# Designing a nanobody against a lipocalin-like protein from Bacteroidota

A glycine lay in the middle of the binding site on this lipocalin-like protein from Bacteroidota. Having no side chain, it left a stretch of strand exposed between a lysine and a threonine.

Target sequence: MNRIYLISLIILLNISCNGFGPVDMSIETENFKISQDELLGKWKMDSFSYKYLSSFKNDSIIIEFKNDSTFILNTSSKLFDNKIDNTTVKGTWKIESFKREKSIILNFKDNISKELQIYKNDKDFQLWHFLSDPDSGERIRFLR

Starting nanobody (VHH): EVQLVESGGGLVQAGGSLRLSCVASGITIDDDFVAWYRQPPGNERDWVATILSDNTQYADSVKGRFTVSRDNAKNTLYLQMNSLEPEDTATYYCWDDDREIWGQGTLVTVSS

This is the structural model for those sequences.
Amino acid sequence: MNRIYLISLIILLNISCNGFGPVDMSIETENFKISQDELLGKWKMDSFSYKYLSSFKNDSIIIEFKNDSTFILNTSSKLFDNKIDNTTVKGTWKIESFKREKSIILNFKDNISKELQIYKNDKDFQLWHFLSDPDSGERIRFLR
Amino acid sequence: EVQLVESGGGLVQAGGSLRLSCVASGITIDDDFVAWYRQPPGNERDWVATILSDNTQYADSVKGRFTVSRDNAKNTLYLQMNSLEPEDTATYYCWDDDREIWGQGTLVTVSS
């Protein structure tokens, strides 16, 4: 009883202290290796993300990373400001590391840049963008 | 008529340098998503370099040797190729992604 209660409490506190909100405790933010080849292909925005968006689209929101350092996204960069629209845009992408964290930098036209932070759970990577203070947990997530 | 015209190709010895030009006519390319590709003899077309606004990206095989740039006043895309190797032998094409057009290509031959 007490040991199970303590383990559950520690897990909940760690989730809250990390500023991710109600997330899987197996999510890693650092200490993993990744190459560009591992990110290639289509990534789909999940249903959780719609909680924080001001608009909807009937089709899934998909970003595709290609080996020529280009991406295709079936909405505009306003997604990163919580808005979906009916456009399809292209841009360039690269992985950058800063203080042991890894991110995808997305470059759009007009010198607009956005960031997807790379996280890892037990099975695969997840790509997140926080829409406000990370402690709020408000974010979009791309999974595959 | 809208077109892209590459020039500057030729025969060069390994270790040498060339600068390719891609002149756009009938359009302006000053904010376009533009790229260089190459097709080695008997192979498929491979991506080389991309420029989008002020952001440049390079294939791993050319990083540190090739530099892509744009001169908006001349409506021209450039590819500066340094430290050329025989494996760089290919026909080089410029691509405008916004207009979905290719140039005609310029042949680069790097001799050992």
């Amino acid at each position: 009883m007490n040991r199970i209660y303590l383990i559950s409490l520690i897990i909940l506190l760690n989730i809250s202290c990390n500023g991710f909100g109600p997330v899987d405790m197996s999510i890693e933010t650092e200490n993993f290796k990744i190459s560009q080849d591992e990110l290639l292909g289509k990534w789909k925005m999940d249903s959780f993300s719609y909680k924080y968006l001001s608009s909807f689209k009937n089709d899934s929101i998909i970003i595709e990373f290609k080996n020529d350092s280009t991406f295709i996204l079936n909405t505009s960069s306003k997604l990163f400001d919580n808005k979906i629209d009916n456009t399809t845009v292209k841009g360039t992408w690269k992985i950058e590391s800063f203080k042991r964290e890894k991110s995808i930098i997305l470059n759009f036209k007009d010198n607009i840049s956005k960031e997807l932070q790379i996280y890892k759970n037990d099975k695969d990577f997840q790509l997140w963008h926080f829409l406000s203070d990370p402690d709020s947990g408000e974010r979009i997530r791309f999974l595959r | 008529e809208v077109q892209l015209v590459e020039s500057g190709g030729g025969l060069v010895q390994a270790g040498g340098s060339l600068r390719l030009s891609c002149v756009a006519s009938g359009i302006t390319i000053d904010d376009d998503f533009v790229a260089w590709y190459r097709q080695p003899p008997g192979n498929e077309r491979d991506w080389v370099a991309t420029i989008l606004s002020d952001n440049t990206q390079y294939a791993d095989s050319v990083k540190g040797r090739f530099t892509v740039s744009r001169d908006n006043a001349k409506n021209t895309l450039y590819l500066q190729m340094n430290s050329l190797e025989p494996e760089d032998t290919a026909t080089y094409y410029c691509w405008d992604d916004d207009r979905e057009i290719w140039g005609q290509g310029t042949l680069v031959t790097v001799s050992s």

Numbering is sequential along each chain and follows no antibody scheme. Around Gly91, the target offered three segments: Asn67 to Thr70, Lys90 to Lys94, and Asn107 to Asn111. The binder met them with its three CDR loops and framework residues Tyr37 and Trp47.

All structures and effects on binding were computed, and none was tested experimentally. Each trial was built on and compared with the best design so far, called the reference.

## 1. F33Y+D54Q

On this prediction, F33Y+D54Q would weaken binding. In the binder, CDR1 Phe33 had rested on target Thr70, Lys90, Gly91 and Thr92, while CDR2 Asp54 hydrogen-bonded to target Asn111. Both swaps lengthened a side chain and may have caused crowding, but the variant could not be placed reliably, and neither could be singled out.

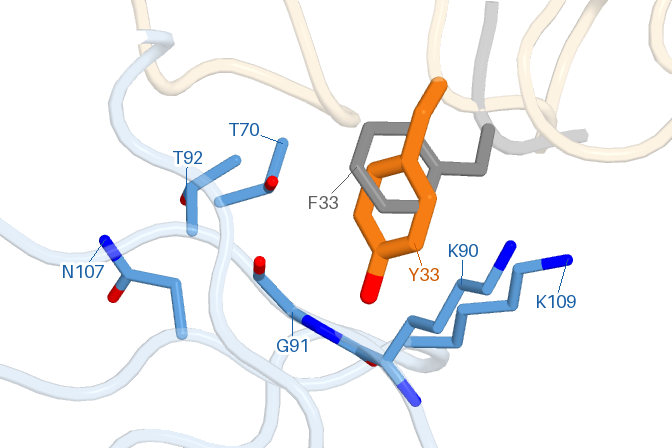
F33Y near target Thr70, Lys90, Gly91 and Thr92, with the old side chain gray, the new one orange and target residues blue. The close-ups each come from a single predicted structure, whose polar contacts are dashed; the discussion ignores those that don't recur across predictions.

## 2. D31S+D98G

With D31S+D98G, the binder was predicted to hold the target about as tightly as the reference, which was retained. Ser31 removed a like-charge pairing between CDR1 and target Asp110, while Gly98 gave up a CDR3 salt bridge to target Lys109. These effects may have cancelled, although binder Asp32 now approached Asp110 instead.

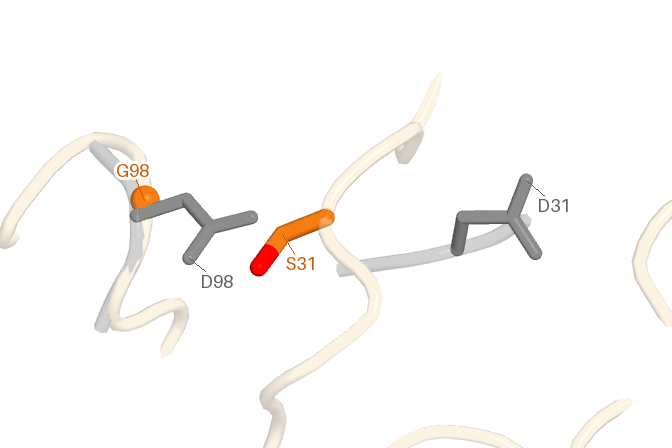
D31S+D98G, with the old binder laid onto the new pose and no target residue near enough to draw.

## 3. L52I

After L52I, the complex was expected to form less readily. CDR2 Leu52 had lain across target Gly91, Thr92, Phe108 and Lys109, whereas the isoleucine variant found no dependable position. Isoleucine is equally large and hydrophobic but branches nearer the backbone, suggesting that shape mattered here.

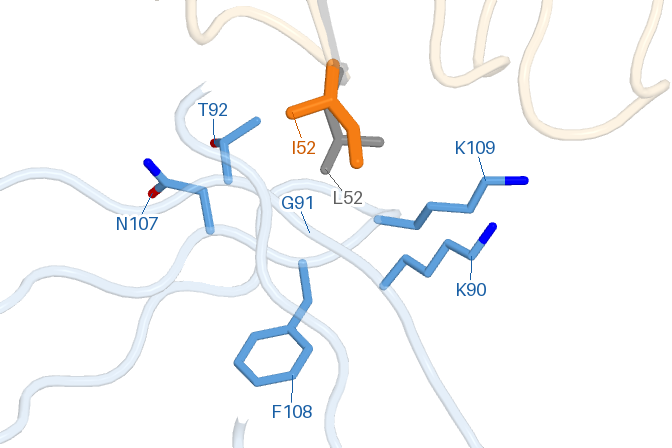
L52I near target Gly91, Thr92, Phe108 and Lys109.

## 4. F33R+L52F+S53F+D97G

Predicted binding with F33R+L52F+S53F+D97G worsened. The swaps altered both binder residues covering target Gly91, and removed the Ser53 hydrogen bond to the target Asp110 backbone and the Asp97 salt bridge to target Lys90. Arginine near lysines and two added rings were plausible liabilities, but no trustworthy complex emerged to distinguish them.

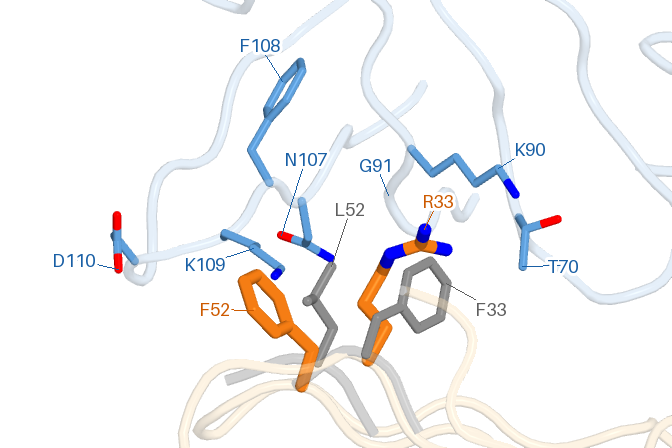
L52F and F33R near target Lys90, Gly91 and Lys109, with the variant laid onto the earlier pose.

## 5. F33V+Q57H

The prediction was that F33V+Q57H would make binding much stronger, and both swaps entered the reference. Val33 touched only target Gly91. In CDR2, His57 kept the glutamine's packing on target Ser69, Thr92 and Lys94, and added hydrogen bonds to Thr92 and the Trp93 backbone.

Binder Thr50 also gained a hydrogen bond to the target Asp68 backbone, while binder Ser53 lost its bond to Asp110. A smaller residue at 33 may have let CDR2 settle against the strands, though the two swaps were not tested separately.

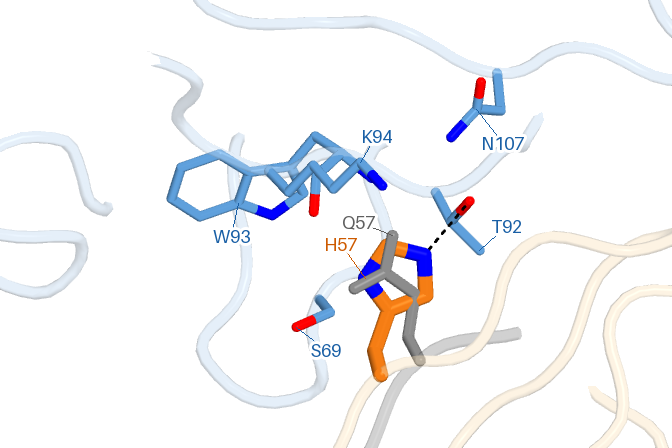
Q57H near target Ser69, Thr92, Trp93 and Lys94.

## 6. D97Y

The D97Y binder was modelled as binding more tightly and became the reference. In CDR3, Asp97 had formed a salt bridge with target Lys90 but also sat near the negatively charged target Asp68. Tyrosine hydrogen-bonded to Asp68, packed against it and Thr70, and preserved a backbone hydrogen bond to Lys90. Relief of repulsion, perhaps helped by the new contacts, apparently outweighed the lost salt bridge.

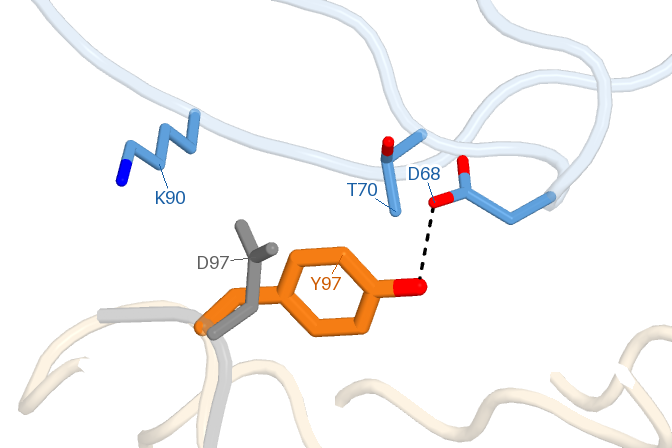
D97Y near target Asp68, Thr70 and Lys90.

## 7. H57E+Y97F

With H57E+Y97F, the complex was predicted to form less readily. Binder Glu57 still touched target Ser69 and Lys94 but lost all contact with Thr92 and the bond to Trp93. Phe97, lacking a hydroxyl, no longer bonded to target Asp68. Either loss could have contributed, and placing an acid beside Lys94 produced no salt bridge in return.

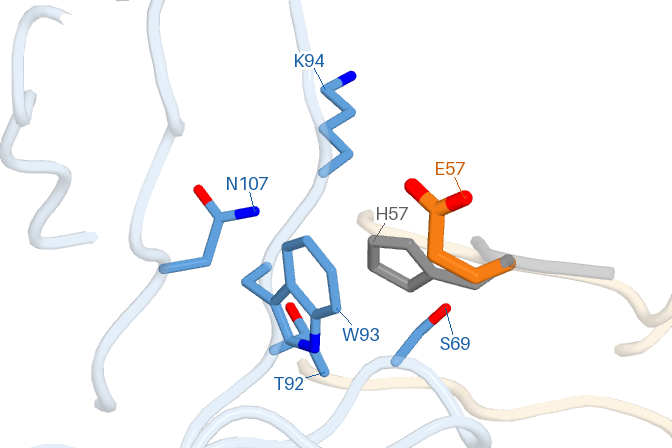
H57E near target Ser69, Thr92, Trp93 and Lys94.

## 8. D32N+L52I

Computed binding with D32N+L52I declined. Binder residue 32 only grazed target Lys109 in either form. Ile52 kept contact with target Thr92, Asn107 and Phe108 and reached Lys109, but left Gly91. Together with trial 3, this suggested that leucine was better shaped to cover the glycine.

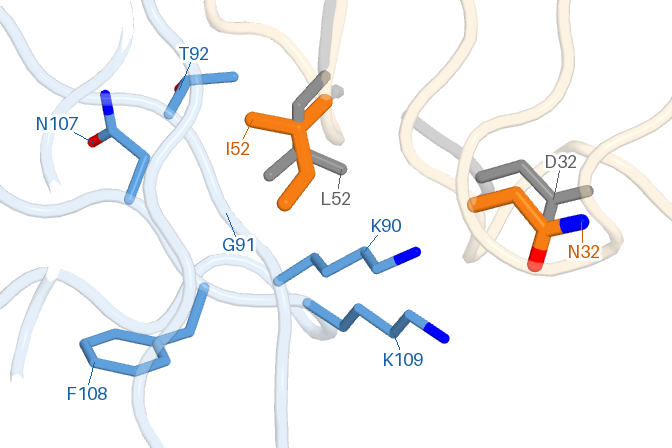
L52I and D32N near target Gly91, Thr92 and Lys109.

## 9. Y97F+D98Y

On this prediction, Y97F+D98Y would make binding far weaker. Binder Phe97 again lost the bond to target Asp68. Tyr98 exchanged the salt bridge to target Lys109 for packing on Lys90 and a hydrogen bond to its backbone. Since losing that bridge had been tolerated in trial 2, the bulk of two adjacent rings may also have mattered.

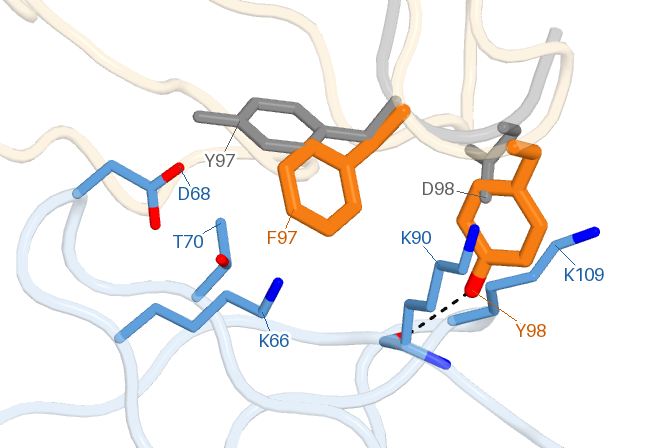
Y97F+D98Y near target Asp68, Thr70, Lys90 and Lys109.

## 10. D31L+L52G+S53A+Y97N

The binder carrying D31L+L52G+S53A+Y97N was expected to bind more loosely. Leu31 lost the hydrogen bond that Asp31 now made to the target Asp110 backbone, and Ala53 lost one to target Asn111. Gly52 gave up nearly all of leucine's packing, and Asn97 did not engage target Asp68. The interface thinned in too many places to isolate a cause.

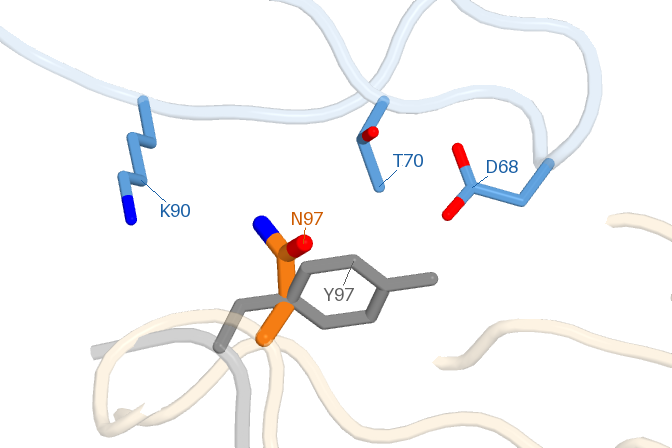
Y97N near target Asp68, Thr70 and Lys90.

## 11. S53Q+D54E+Y97A+R99T

Following S53Q+D54E+Y97A+R99T, the complex was predicted to form more readily, and all four swaps were carried forward. Binder Gln53 kept the hydrogen bond to target Asn111 and added packing against it. Positions 54 and 99 had no lasting target contact before or after. Elsewhere, binder Asp32 gained a salt bridge to target Lys109, and Val33 packed on Gly91 and Thr92.

Ala97 retained only the backbone bond to target Lys90, so the tyrosine's contacts were dispensable in this combination. The gain in trial 6 may therefore have owed much to removing a charge.

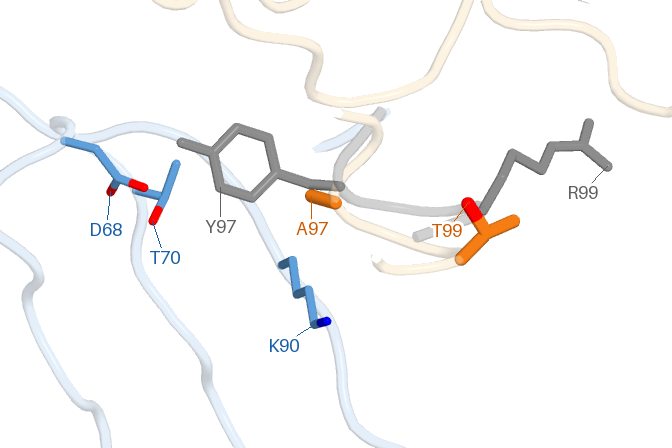
Y97A and R99T near target Asp68, Thr70 and Lys90.

## 12. T50L

Predicted binding with T50L fell sharply. In CDR2, Thr50 had hydrogen-bonded to the backbone of target Asp68. Leucine is larger and its side chain cannot make that bond, and the variant had no reliable placement. The position appeared to need a small polar group.

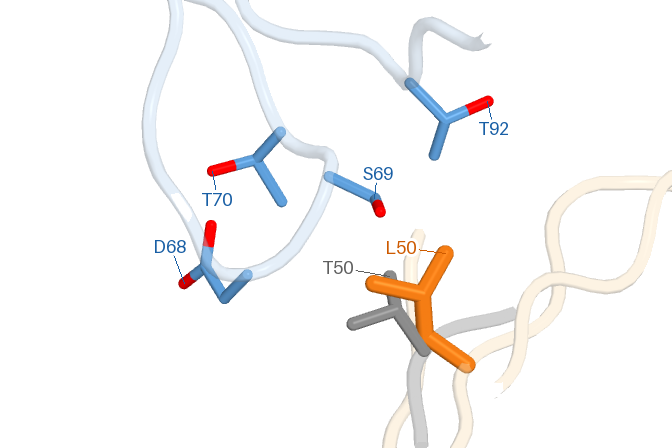
T50L near target Asp68, Ser69, Thr70 and Thr92.

## 13. T50N

According to the prediction, T50N would weaken binding greatly. Asparagine preserved the hydrogen bond to the target Asp68 backbone, yet binder Tyr37 lost its packing on Asp68 and binder His57 its bond to target Thr92. Polarity alone was evidently insufficient, and the longer amide may have displaced neighbouring contacts.

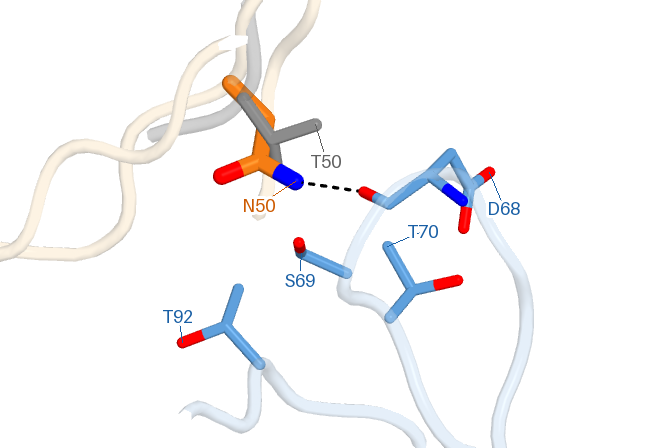
T50N near target Asp68, Ser69, Thr70 and Thr92.

## 14. L52T

The L52T binder was predicted to hold the target much more loosely. Leu52 had spanned target Gly91, Thr92, Asn107 and Phe108, and the variant yielded no convincing complex. Threonine branches early, like isoleucine, and is also shorter and more polar, so it probably could not cover this surface.

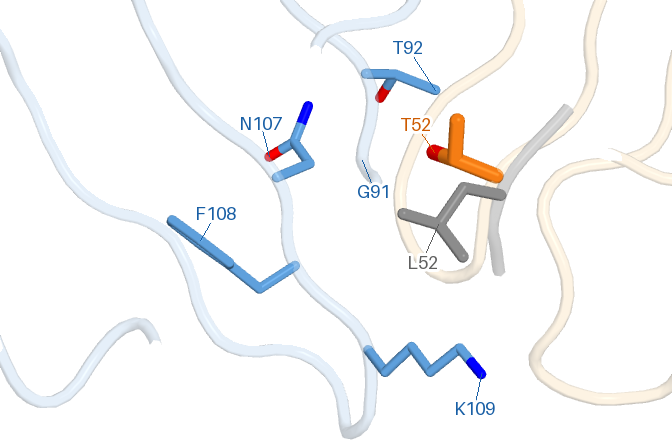
L52T near target Gly91, Thr92, Asn107 and Phe108, with the variant laid onto the earlier pose.

## 15. T50I+N55R

With T50I+N55R, the complex was expected to form far less readily. Binder Ile50 lacked the hydroxyl for bonding to target Asp68, and a long, charged arginine replaced the CDR2 asparagine lying against target Asn107. The binding arrangement was uncertain. The result agreed with the other swaps at 50 and said little about Arg55 itself.

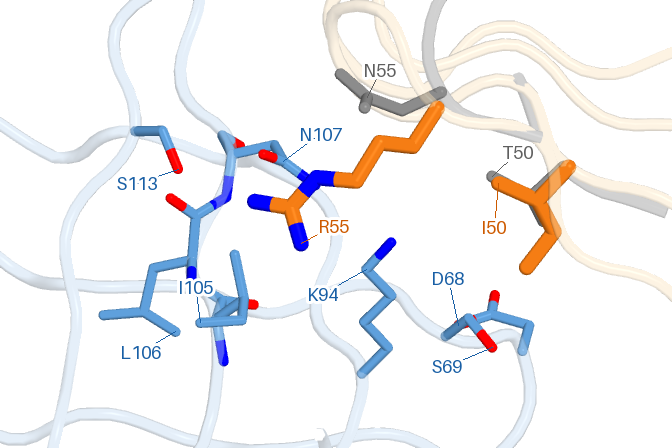
T50I+N55R near target Asp68, Ser69 and Asn107, with the variant laid onto the earlier pose.

## 16. L52I+Q53R+H57T+E100Q

Modelled binding with L52I+Q53R+H57T+E100Q worsened markedly. Besides repeating the unfavourable isoleucine, the variant replaced the binder's partners for target Asn111 and Thr92, and removed the charge with which CDR3 Glu100 had paired with target Lys90. No credible placement was found, so the individual costs remained unknown.

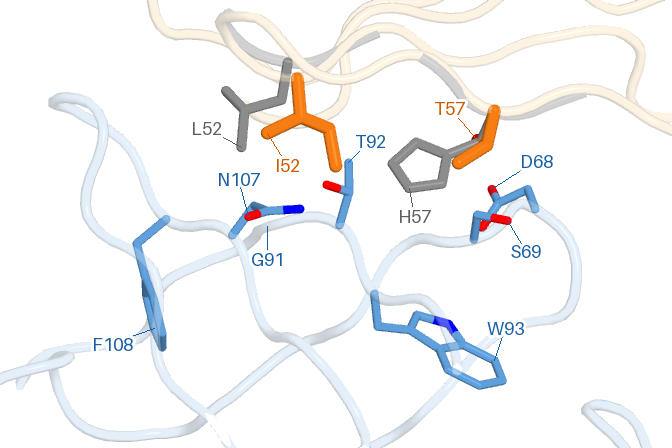
L52I and H57T near target Ser69, Gly91 and Thr92, with the variant laid onto the earlier pose.

## 17. Q53Y+N55S+A97G+E100D

On this prediction, Q53Y+N55S+A97G+E100D would leave binding much weaker. Binder Tyr53 spread over target Lys109, Asp110 and Asn111 and bonded to the Asp110 backbone, while binder Asp31 lost its packing and hydrogen bond there. Ser55 hydrogen-bonded to target Asn107, and Gly97 kept the backbone bond to target Lys90. The shorter Asp100 lost the salt bridge to that lysine. Tyrosine may simply have displaced Asp31, leaving little to offset this loss.

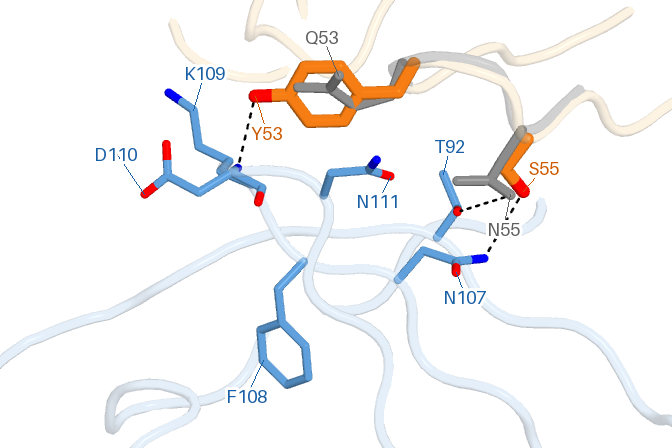
Q53Y and N55S near target Asn107, Lys109, Asp110 and Asn111.

## 18. D31Q+Q53T+H57Q+D98Q

With D31Q+Q53T+H57Q+D98Q, the binder was predicted to bind less tightly. Gln31 kept its contacts without repelling target Asp110, and Thr53 still bonded to target Asn111, though without packing. However, Gln57 lost target Thr92, and the salt bridges from binder positions 98 and 32 to target Lys109 both disappeared. These losses probably outweighed any relief near Asp110.

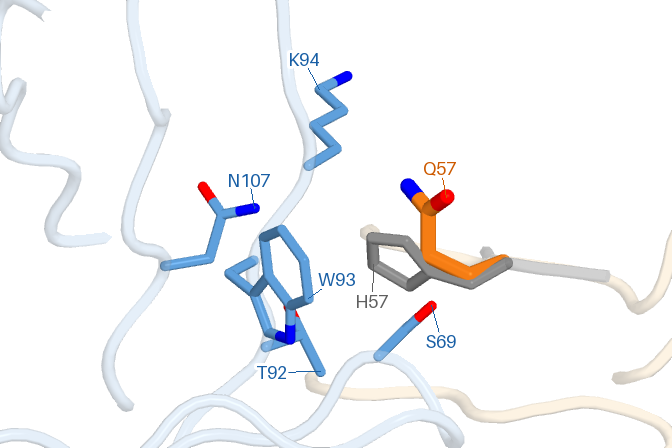
H57Q near target Ser69, Thr92, Trp93 and Lys94.

## What the predictions favor

The best design was that of trial 11, which differed from the start by F33V+S53Q+D54E+Q57H+D97A+R99T. Its interface was modelled with confidence, and its predicted binding was far stronger than that of the starting nanobody.

Final sequence: EVQLVESGGGLVQAGGSLRLSCVASGITIDDDVVAWYRQPPGNERDWVATILQENTHYADSVKGRFTVSRDNAKNTLYLQMNSLEPEDTATYYCWDADTEIWGQGTLVTVSS

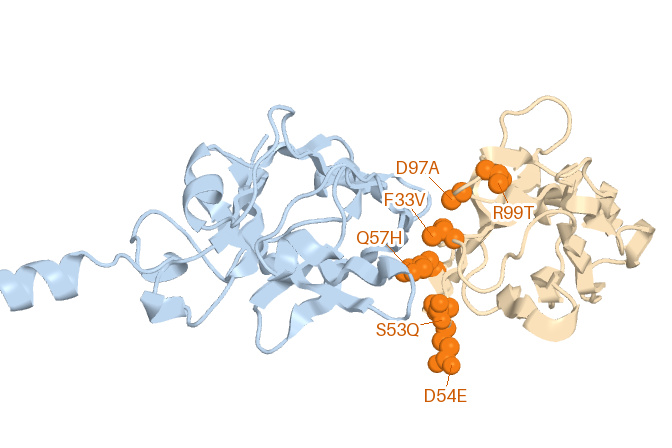
The final complex, with the target pale blue, the binder pale orange and side chains differing from the start as orange spheres.

The clearest predicted preferences lay in binder CDR2, where single swaps supported Thr50 against the target Asp68 backbone and Leu52 over Gly91, Thr92, Asn107 and Phe108. Combined swaps favored a compact valine at binder position 33, histidine at 57 to bond with target Thr92, and glutamine at 53 against target Asn111. Framework Tyr37 and Trp47 also contacted target Asp68 but were never varied.

Around this centre, the favored design placed binder Asp32 and Asp98 against target Lys109, and Glu100 against target Lys90. Binder position 97 needed no large side chain, but fared better uncharged beside target Asp68. The predictions argued against larger residues at 50, early-branching or small residues at 52, an acid at 97, and, more tentatively, bulky residues at 33 or the loss of acids facing the two lysines.